The target is a 3'-5' exonuclease domain-containing protein from the oyster family, Ostreidae, and the sequence here may cover just one domain. The site is a largely helical surface near its C-terminal end.

Target sequence: MPRINVVSTVPGAESVVKQLLCEPVVAVSCQGKRHINELTSITTRVHSGALYVFDVKSCPTIVLAGGLIRLFQSVELVKVFHDISIDSKFLHPYGITIRNYFDTQVGYSVLLEQKGFPPRKITLPQLCKKYQLNLPGPYSQEQKRALEDVNYWAKRPLSRPMLITCAASVMELETLYTCLAGQLDPDMWDWFDCMSEENRLALTQRARIQSVKSARRREEFLDHLYEYPITRLTEEERQLLSDSFPETHIS

Starting design, an 86-residue minibinder: MIEIFIEFIEKFMNGEMTEEEAEEFRRQFIISFVQEMKEVKENGGDDPDEEIEYVMEIGLAMLRLMRRLYREYFREDREDDDDDDE

In silico complex, binder last:
């Protein structure tokens, strides 16, 4: 198990963030109370294996005054997350917009679509398993404890199992990023970017994102309908389609 | 809709699919898809728009796979053909 460095002061956070801003890639995971959207810690890992847990619960000012906002909003390095919708929601009250990121959840879903399969969600342990990577054994047990105890991630001092779970949440993210990005075809990157931004906003701008998804789905359906022109429609079938999509002209 | 998709996949994987059958499965699937959206809209309780979007998501996923399999099986044969036949 790598050394886990806990950061709980503003000067400590400033020092670490200065180092992180020099990296090309930083793996990131936020922990907290999801039911009230309370961020309690931020875990980061760099390529060398250096791993930091920023103890937001003990010192909330490290997020803004400690410079973590500069890390998240930097366009000069890639931040890697698994399911950024959760992290983005935790950071939303701080006014933080995450820029220049890779979401391994979206990478997996888009890779499925590239192969012609339906998109679907995947847990971090399941994704790791698909790439023959393993997470430390306590991860699943501690995640279960966090579901059963709404105060789990707010407990202080941070226990050794909690710290190992934080470390596990970022341990393989850079490797997953490299694998998933390497498998995406060049023509899929625009779609990946679109799906990534939708996921980042999914929990904070629900109405807008739902409207965008609905419009895109209708457009995609019409593309499928028009691609196969040799399928003949009965009069009744044309009426059904016209009633359901009145803005179209279906022959 | 799911039943038509499953039958398509089973016949396709067994090598029992002609191009005409694949086109008929597509037609039947599209009509069933629209019928299911209409039924959910009319009978979807308090939040029919959310249920319609779920049906739309699942239906489009099935259409994508059916199109991929159709293109791989029939369009690859077309790519080997003389361009004069197009």

At the outset, binder helix 2 lies along a hydrophobic patch formed by target F221, L225, L240, L241 and F245. Helix 3 meets a charged rim that includes target E113, R217, E220, D223 and E227. All structures and binding outcomes here are predictions from modeled interfaces, not measurements. Each round mutates the incumbent, the best binder so far, and is judged against it.

## Round 1: K41R+L65Y

Binder K41 has no steady target contact, while L65 in helix 3 rests on target G116. The predicted result for K41R+L65Y is a gain in binding over the starting design, and it becomes the incumbent.

R41 stays out of contact and Y65 still covers G116. Binder R27 and I30 now reach target I230, and L63 reaches target F221. A flat ring may suit the exposed backbone at a glycine, though neither mutation is tested alone.

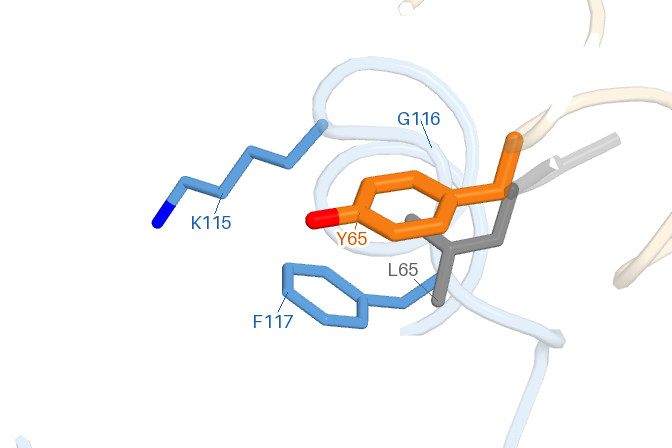
L65Y beside target K115, G116 and F117, with the old side chain gray, the new one orange and target residues blue. Throughout, dashed lines are the polar contacts of just the one model drawn; the discussion ignores those that don't recur across predictions.

## Round 2: L63A+R68M

In helix 3, L63 lies against target F221 and H224, and R68 hydrogen-bonds to the backbone of target Q114. This variant is thought to leave the binder far less able to bind the target.

No reliable complex emerges. Alanine would give up most of the leucine's nonpolar surface, and methionine cannot replace arginine's hydrogen bond, so either could be responsible.

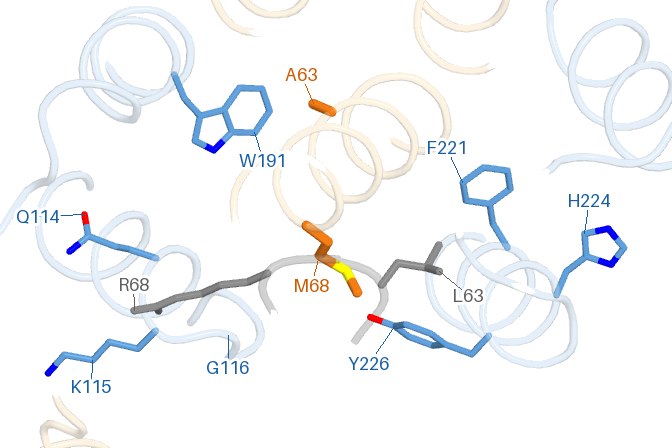
R68M and L63A with nearby target residues, including Q114, F221 and H224.

## Round 3: I52V+D85P

Neither I52 in helix 3 nor D85 in the acidic tail touches the target steadily. The call for I52V+D85P is that predicted binding is up, and both mutations are kept.

The new residues make no steady contact either, although binder R68 now leans on target M188. The contacts do not explain the gain well, and any effect is probably indirect.

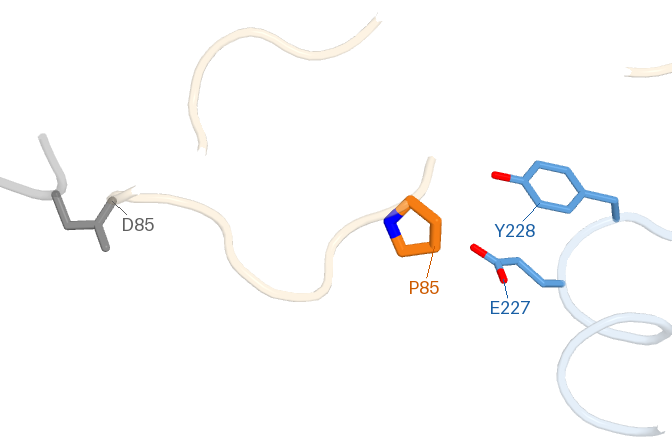
D85P with target E227 and Y228, the old binder overlaid on the new pose.

## Round 4: R26H+V34L

In helix 2, R26 lies against target Y228, and V34 sits among target F221, L240, L241 and F245. The models suggest that R26H+V34L strongly disfavors complex formation.

The binder finds no dependable placement. Leucine's extra carbon may be hard to accommodate in so enclosed a spot, but this round cannot separate that from the change at 26.

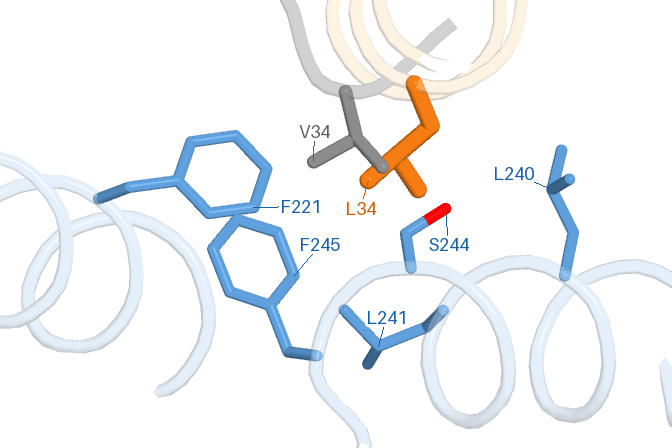
V34L among target F221, L240, L241, S244 and F245.

## Round 5: R64Q+P85K

R64 in helix 3 forms salt bridges with target E113 and E220 and touches target W191. P85 has no steady partner. For R64Q+P85K, the computed result is a large loss of binding relative to the incumbent.

The bound arrangement is left uncertain. Glutamine is shorter than arginine and neutral, so the loss of charge pairing is a likelier cause than the tail mutation.

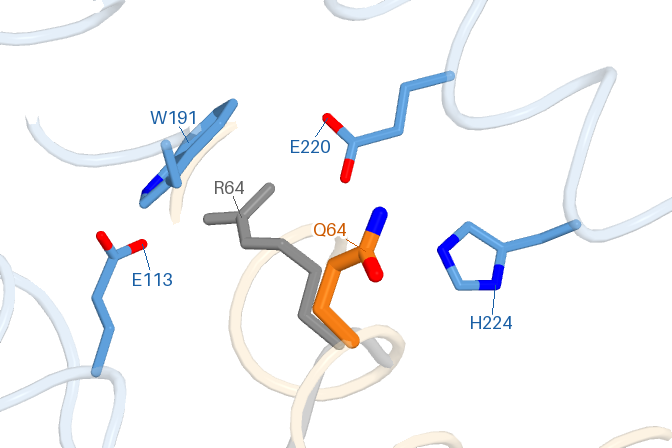
R64Q near target E113, W191, E220 and H224, the variant overlaid on the earlier pose.

## Round 6: L63F+E86A

Binder L63 rests against target H224, and the terminal E86 makes no steady contact. The L63F+E86A variant is expected to be much less able to bind.

There is no trustworthy complex to inspect. With both a smaller and a larger residue appearing in poor variants, position 63 may need leucine's particular shape, although each came with another mutation.

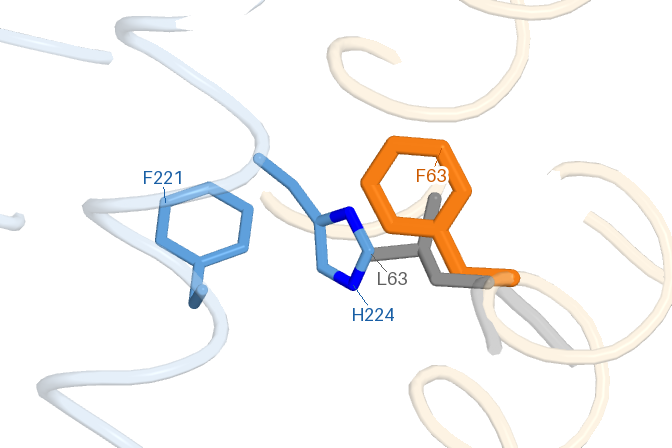
L63F beside target F221 and H224.

## Round 7: F33Y+M37F

In helix 2, F33 touches target F221 and M37 touches target F245. Here the prediction is that binding is sharply down.

The modeling does not settle on a pose. Tyrosine would bring a hydroxyl into a greasy patch, and phenylalanine would replace a flexible chain with a rigid ring. Either might spoil the fit.

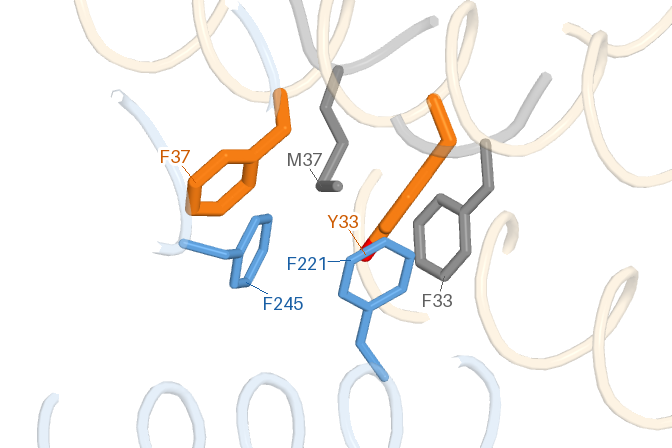
M37F and F33Y with target F221 and F245.

## Round 8: V34F+Y65L

Binder V34 fills its hydrophobic hollow, and Y65 spreads over target Q114, K115 and G116. V34F+Y65L is predicted to weigh heavily against complex formation.

No credible pose results. Leucine at 65 was compatible with a modeled complex in the starting design, so suspicion falls mainly on phenylalanine crowding the space at 34.

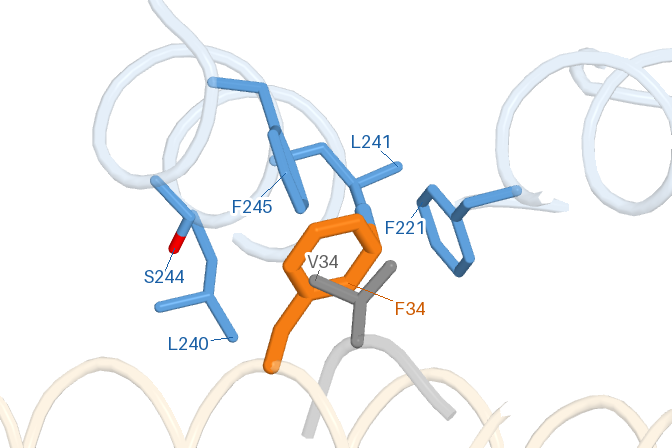
V34F among target F221, L240, L241, S244 and F245.

## Round 9: E57R+L63Q

In helix 3, E57 touches target P119 and forms a salt bridge with target R217, while L63 meets target H224. Modeled binding for E57R+L63Q shows a large loss against the incumbent.

The complex is too uncertain to read. Arginine at 57 would face another positive charge, and glutamine would make a nonpolar contact polar. Both are plausible liabilities.

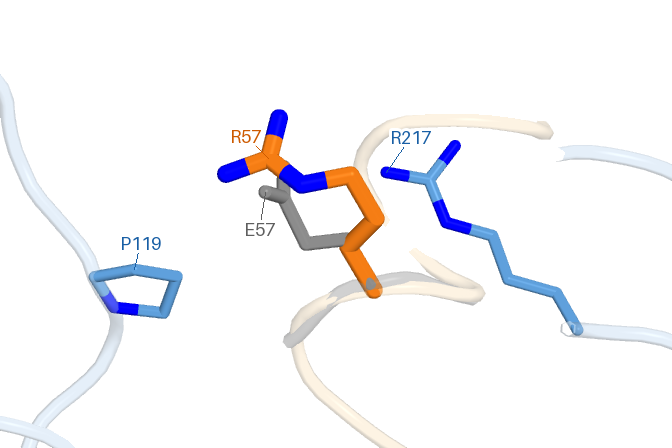
E57R near target P119 and R217, the variant overlaid on the earlier pose.

## Round 10: E23K+R26H+Q35R+Y70I

In helix 2, E23 has no steady contact, R26 lies on target Y228 and Q35 grazes target L240. Y70 in helix 3 only brushes Y228. This variant is predicted to be better able to bind, and all four mutations carry forward.

K23, H26 and I70 now gather around Y228, joined by binder R27, which gives up its salt bridge to target E237. H26 also hydrogen-bonds to target H224, and R35 lies against L240. Enclosing the tyrosine may drive the gain, but no single mutation can claim it. Histidine at 26 is evidently acceptable here, which points toward V34L as the trouble in round 4.

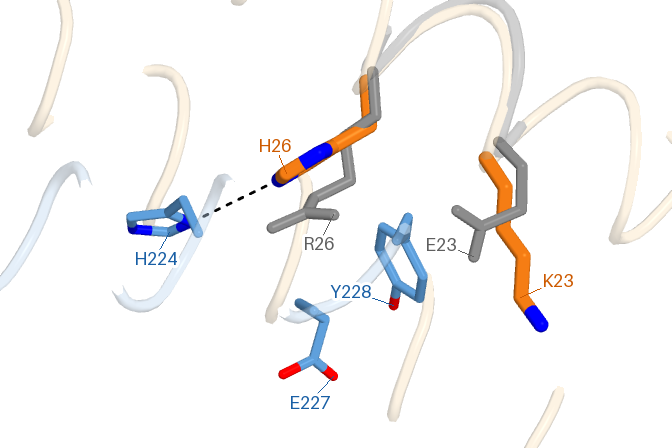
R26H and E23K with target H224, E227 and Y228.

## Round 11: V34L+K38Q

Binder V34 contacts target F221, L240 and L241, and K38, a helical turn later, lies across L240. The computed call for V34L+K38Q is that binding is far down.

L34 keeps valine's partners and adds target F245, but binder I31 loses target I230 and L241. Q38 leaves L240 and only skims target D243. The larger residue at 34 may displace its neighbors on the helix, though the change at 38 could also account for the loss.

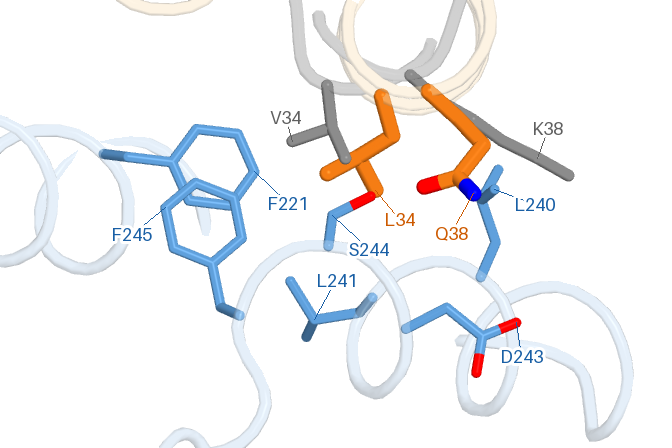
V34L and K38Q with target F221, L240, L241, D243, S244 and F245.

## Round 12: E24L+K38Q

E24 in helix 2 has no steady partner, and K38 rests on target L240. E24L+K38Q likely disfavors complex formation by a wide margin, according to the models.

L24 makes no steady contact, and Q38 scarcely reaches L240. Binder H26 loses target H224, while R27 trades target Y228 for target E237 and the backbone of T231 and R232. K38Q is common to this loss and the previous one, suggesting that the lysine matters.

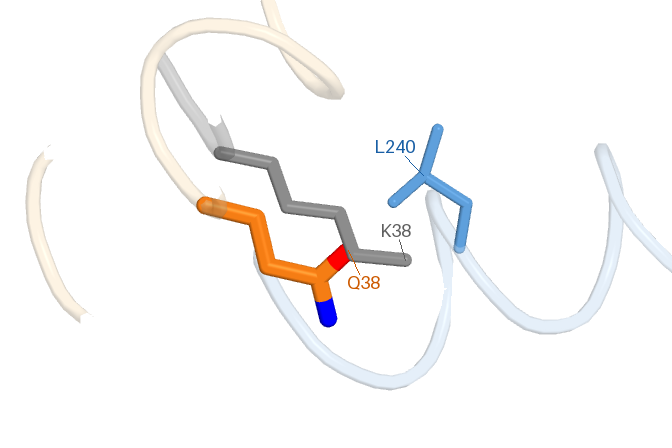
K38Q beside target L240.

## Round 13: R27I+K38R+M56F+R67M

In helix 2, R27 touches target Y228 and I230, and K38 touches target L240. In helix 3, M56 meets target R217 and F245, and R67 forms salt bridges with target D223 and E227. The predicted result is a large drop in binding from the incumbent.

I27 retains only I230, R38 stays on L240, and F56 adds target R218 and F221. M67 touches target H224 and Y228 but cannot form salt bridges, and binder H26 and I30 lose H224. The added hydrophobic contact apparently fails to repay these losses, though blame cannot be divided among the four mutations.

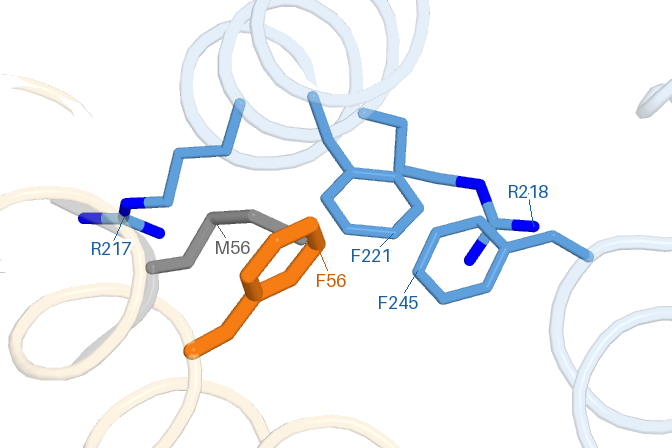
M56F among target R217, R218, F221 and F245.

## Round 14: I58A+M66Q

In helix 3, I58 just brushes target P118, and M66 has no steady contact. The I58A+M66Q variant is expected to be less able to bind.

Neither new residue engages the target. Binder R27 shifts from target Y228 to E237, I30 loses target H224, and H26 moves its hydrogen bond to that histidine's backbone. The original nonpolar residues may support the binder's own helical packing, which would explain these distant shifts.

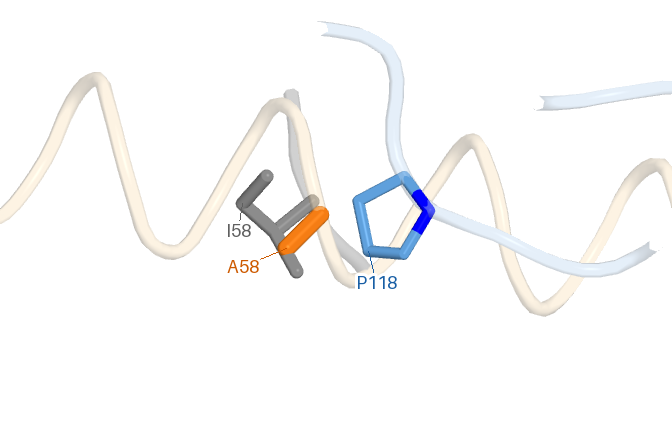
I58A near target P118.

## Round 15: I30A+E53N

I30 in helix 2 nestles among target F221, H224 and L225, and E53 in helix 3 pairs with target R217. For I30A+E53N, predicted binding is steeply down.

A30 reaches only F221, and neutral N53 hardly meets R217. Shrinking the isoleucine probably leaves a gap in the middle of the interface, and the lost salt bridge may add to the cost.

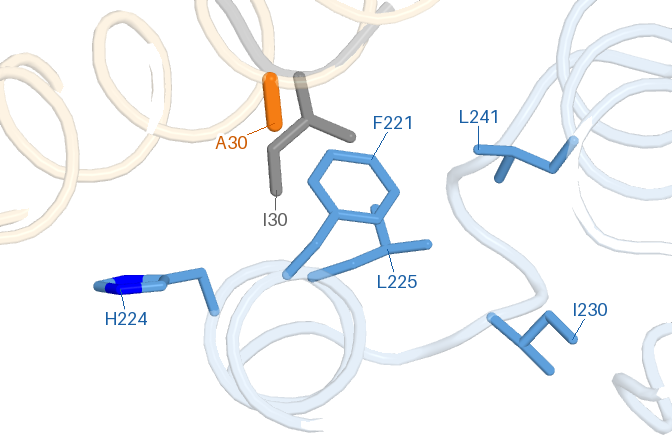
I30A among target F221, H224, L225, I230 and L241.

## Round 16: K38I+L63S

Binder K38 lies on target L240, and L63 on target H224. K38I+L63S is computed to make complex formation much less favorable.

I38 still touches L240, and S63 hydrogen-bonds to H224. However, binder H26 loses H224 and hydrogen-bonds to target Y228, while R27 loses target I230. New contacts from binder R35 to target E237 and from M37 to target F221 do not appear to compensate. Serine may be a poor substitute for leucine's nonpolar bulk, but both positions have featured in earlier losses.

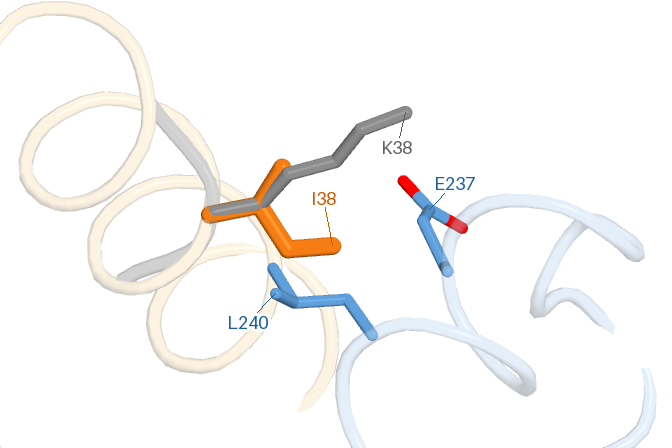
K38I with target E237 and L240, the old binder overlaid on the new pose.

## Round 17: I9K+E57D

I9 in helix 1 has no steady contact, and E57 in helix 3 now only grazes target P119 and R217. The predicted result for I9K+E57D is a gain in binding over the incumbent, and both mutations are kept.

K9 hydrogen-bonds to the backbone of target G116, and D57 takes over the salt bridge to target R217 from binder E53. Binder F5 also reaches G116, A61 meets target P119, and R64 settles against target E220. Lysine's reach and aspartate's shorter chain may together draw this side of the binder closer to the target loop.

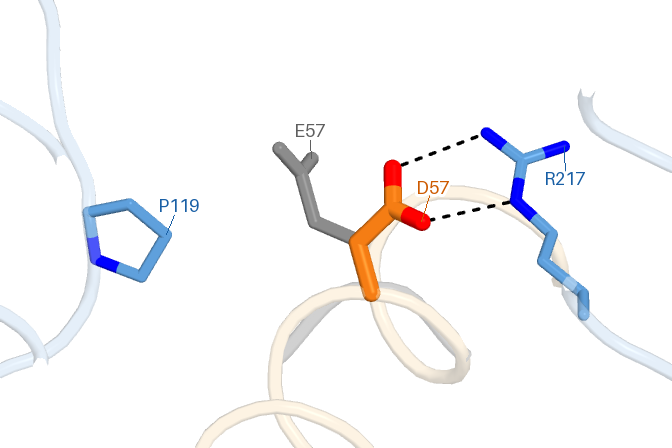
E57D beside target P119 and R217.

## What this target wants

The best design is the round 17 variant, which carries I9K+E23K+R26H+Q35R+K41R+I52V+E57D+L65Y+Y70I+D85P. It is predicted to bind far better than the start, with a confidently modeled interface.

Final sequence: MIEIFIEFKEKFMNGEMTEEEAKEFHRQFIISFVREMKEVRENGGDDPDEEVEYVMDIGLAMLRYMRRLIREYFREDREDDDDDPE

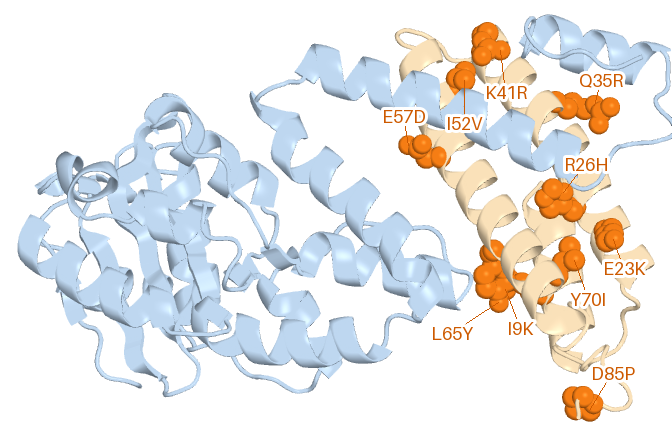
The final complex, with the target pale blue, the binder pale orange and side chains that differ from the start as orange spheres.

The predictions favor a closely fitted hydrophobic center. Binder I30, I31, F33, V34, M37 and L60 cover the patch running from target F221 and L225 to L240, L241 and F245, while L63 meets target H224 and K38 lies across L240. Every variant replacing V34, K38 or L63 fares far worse, although always with another mutation present.

Around that center, the predictions favor complementary charge: an acid at binder 57 for target R217, arginine at 64 for target E113 and E220, and arginines at 67 and 71 for the acidic edge at target D223 and E227. Binder R68 pairs with target D185 and D187. The favored design also surrounds target Y228 with K23, H26, R27 and I70, and engages the target's G116 loop with F5, Y65 and a backbone hydrogen bond from K9.

The changes to avoid, on these predictions, are enlarging binder 34, shrinking 30, adding bulk at both 33 and 37, replacing K38 or L63, neutralizing 64 or 67, and putting a positive charge opposite target R217. Nonpolar residues with little target contact, such as binder I58 and M66, may also be worth keeping.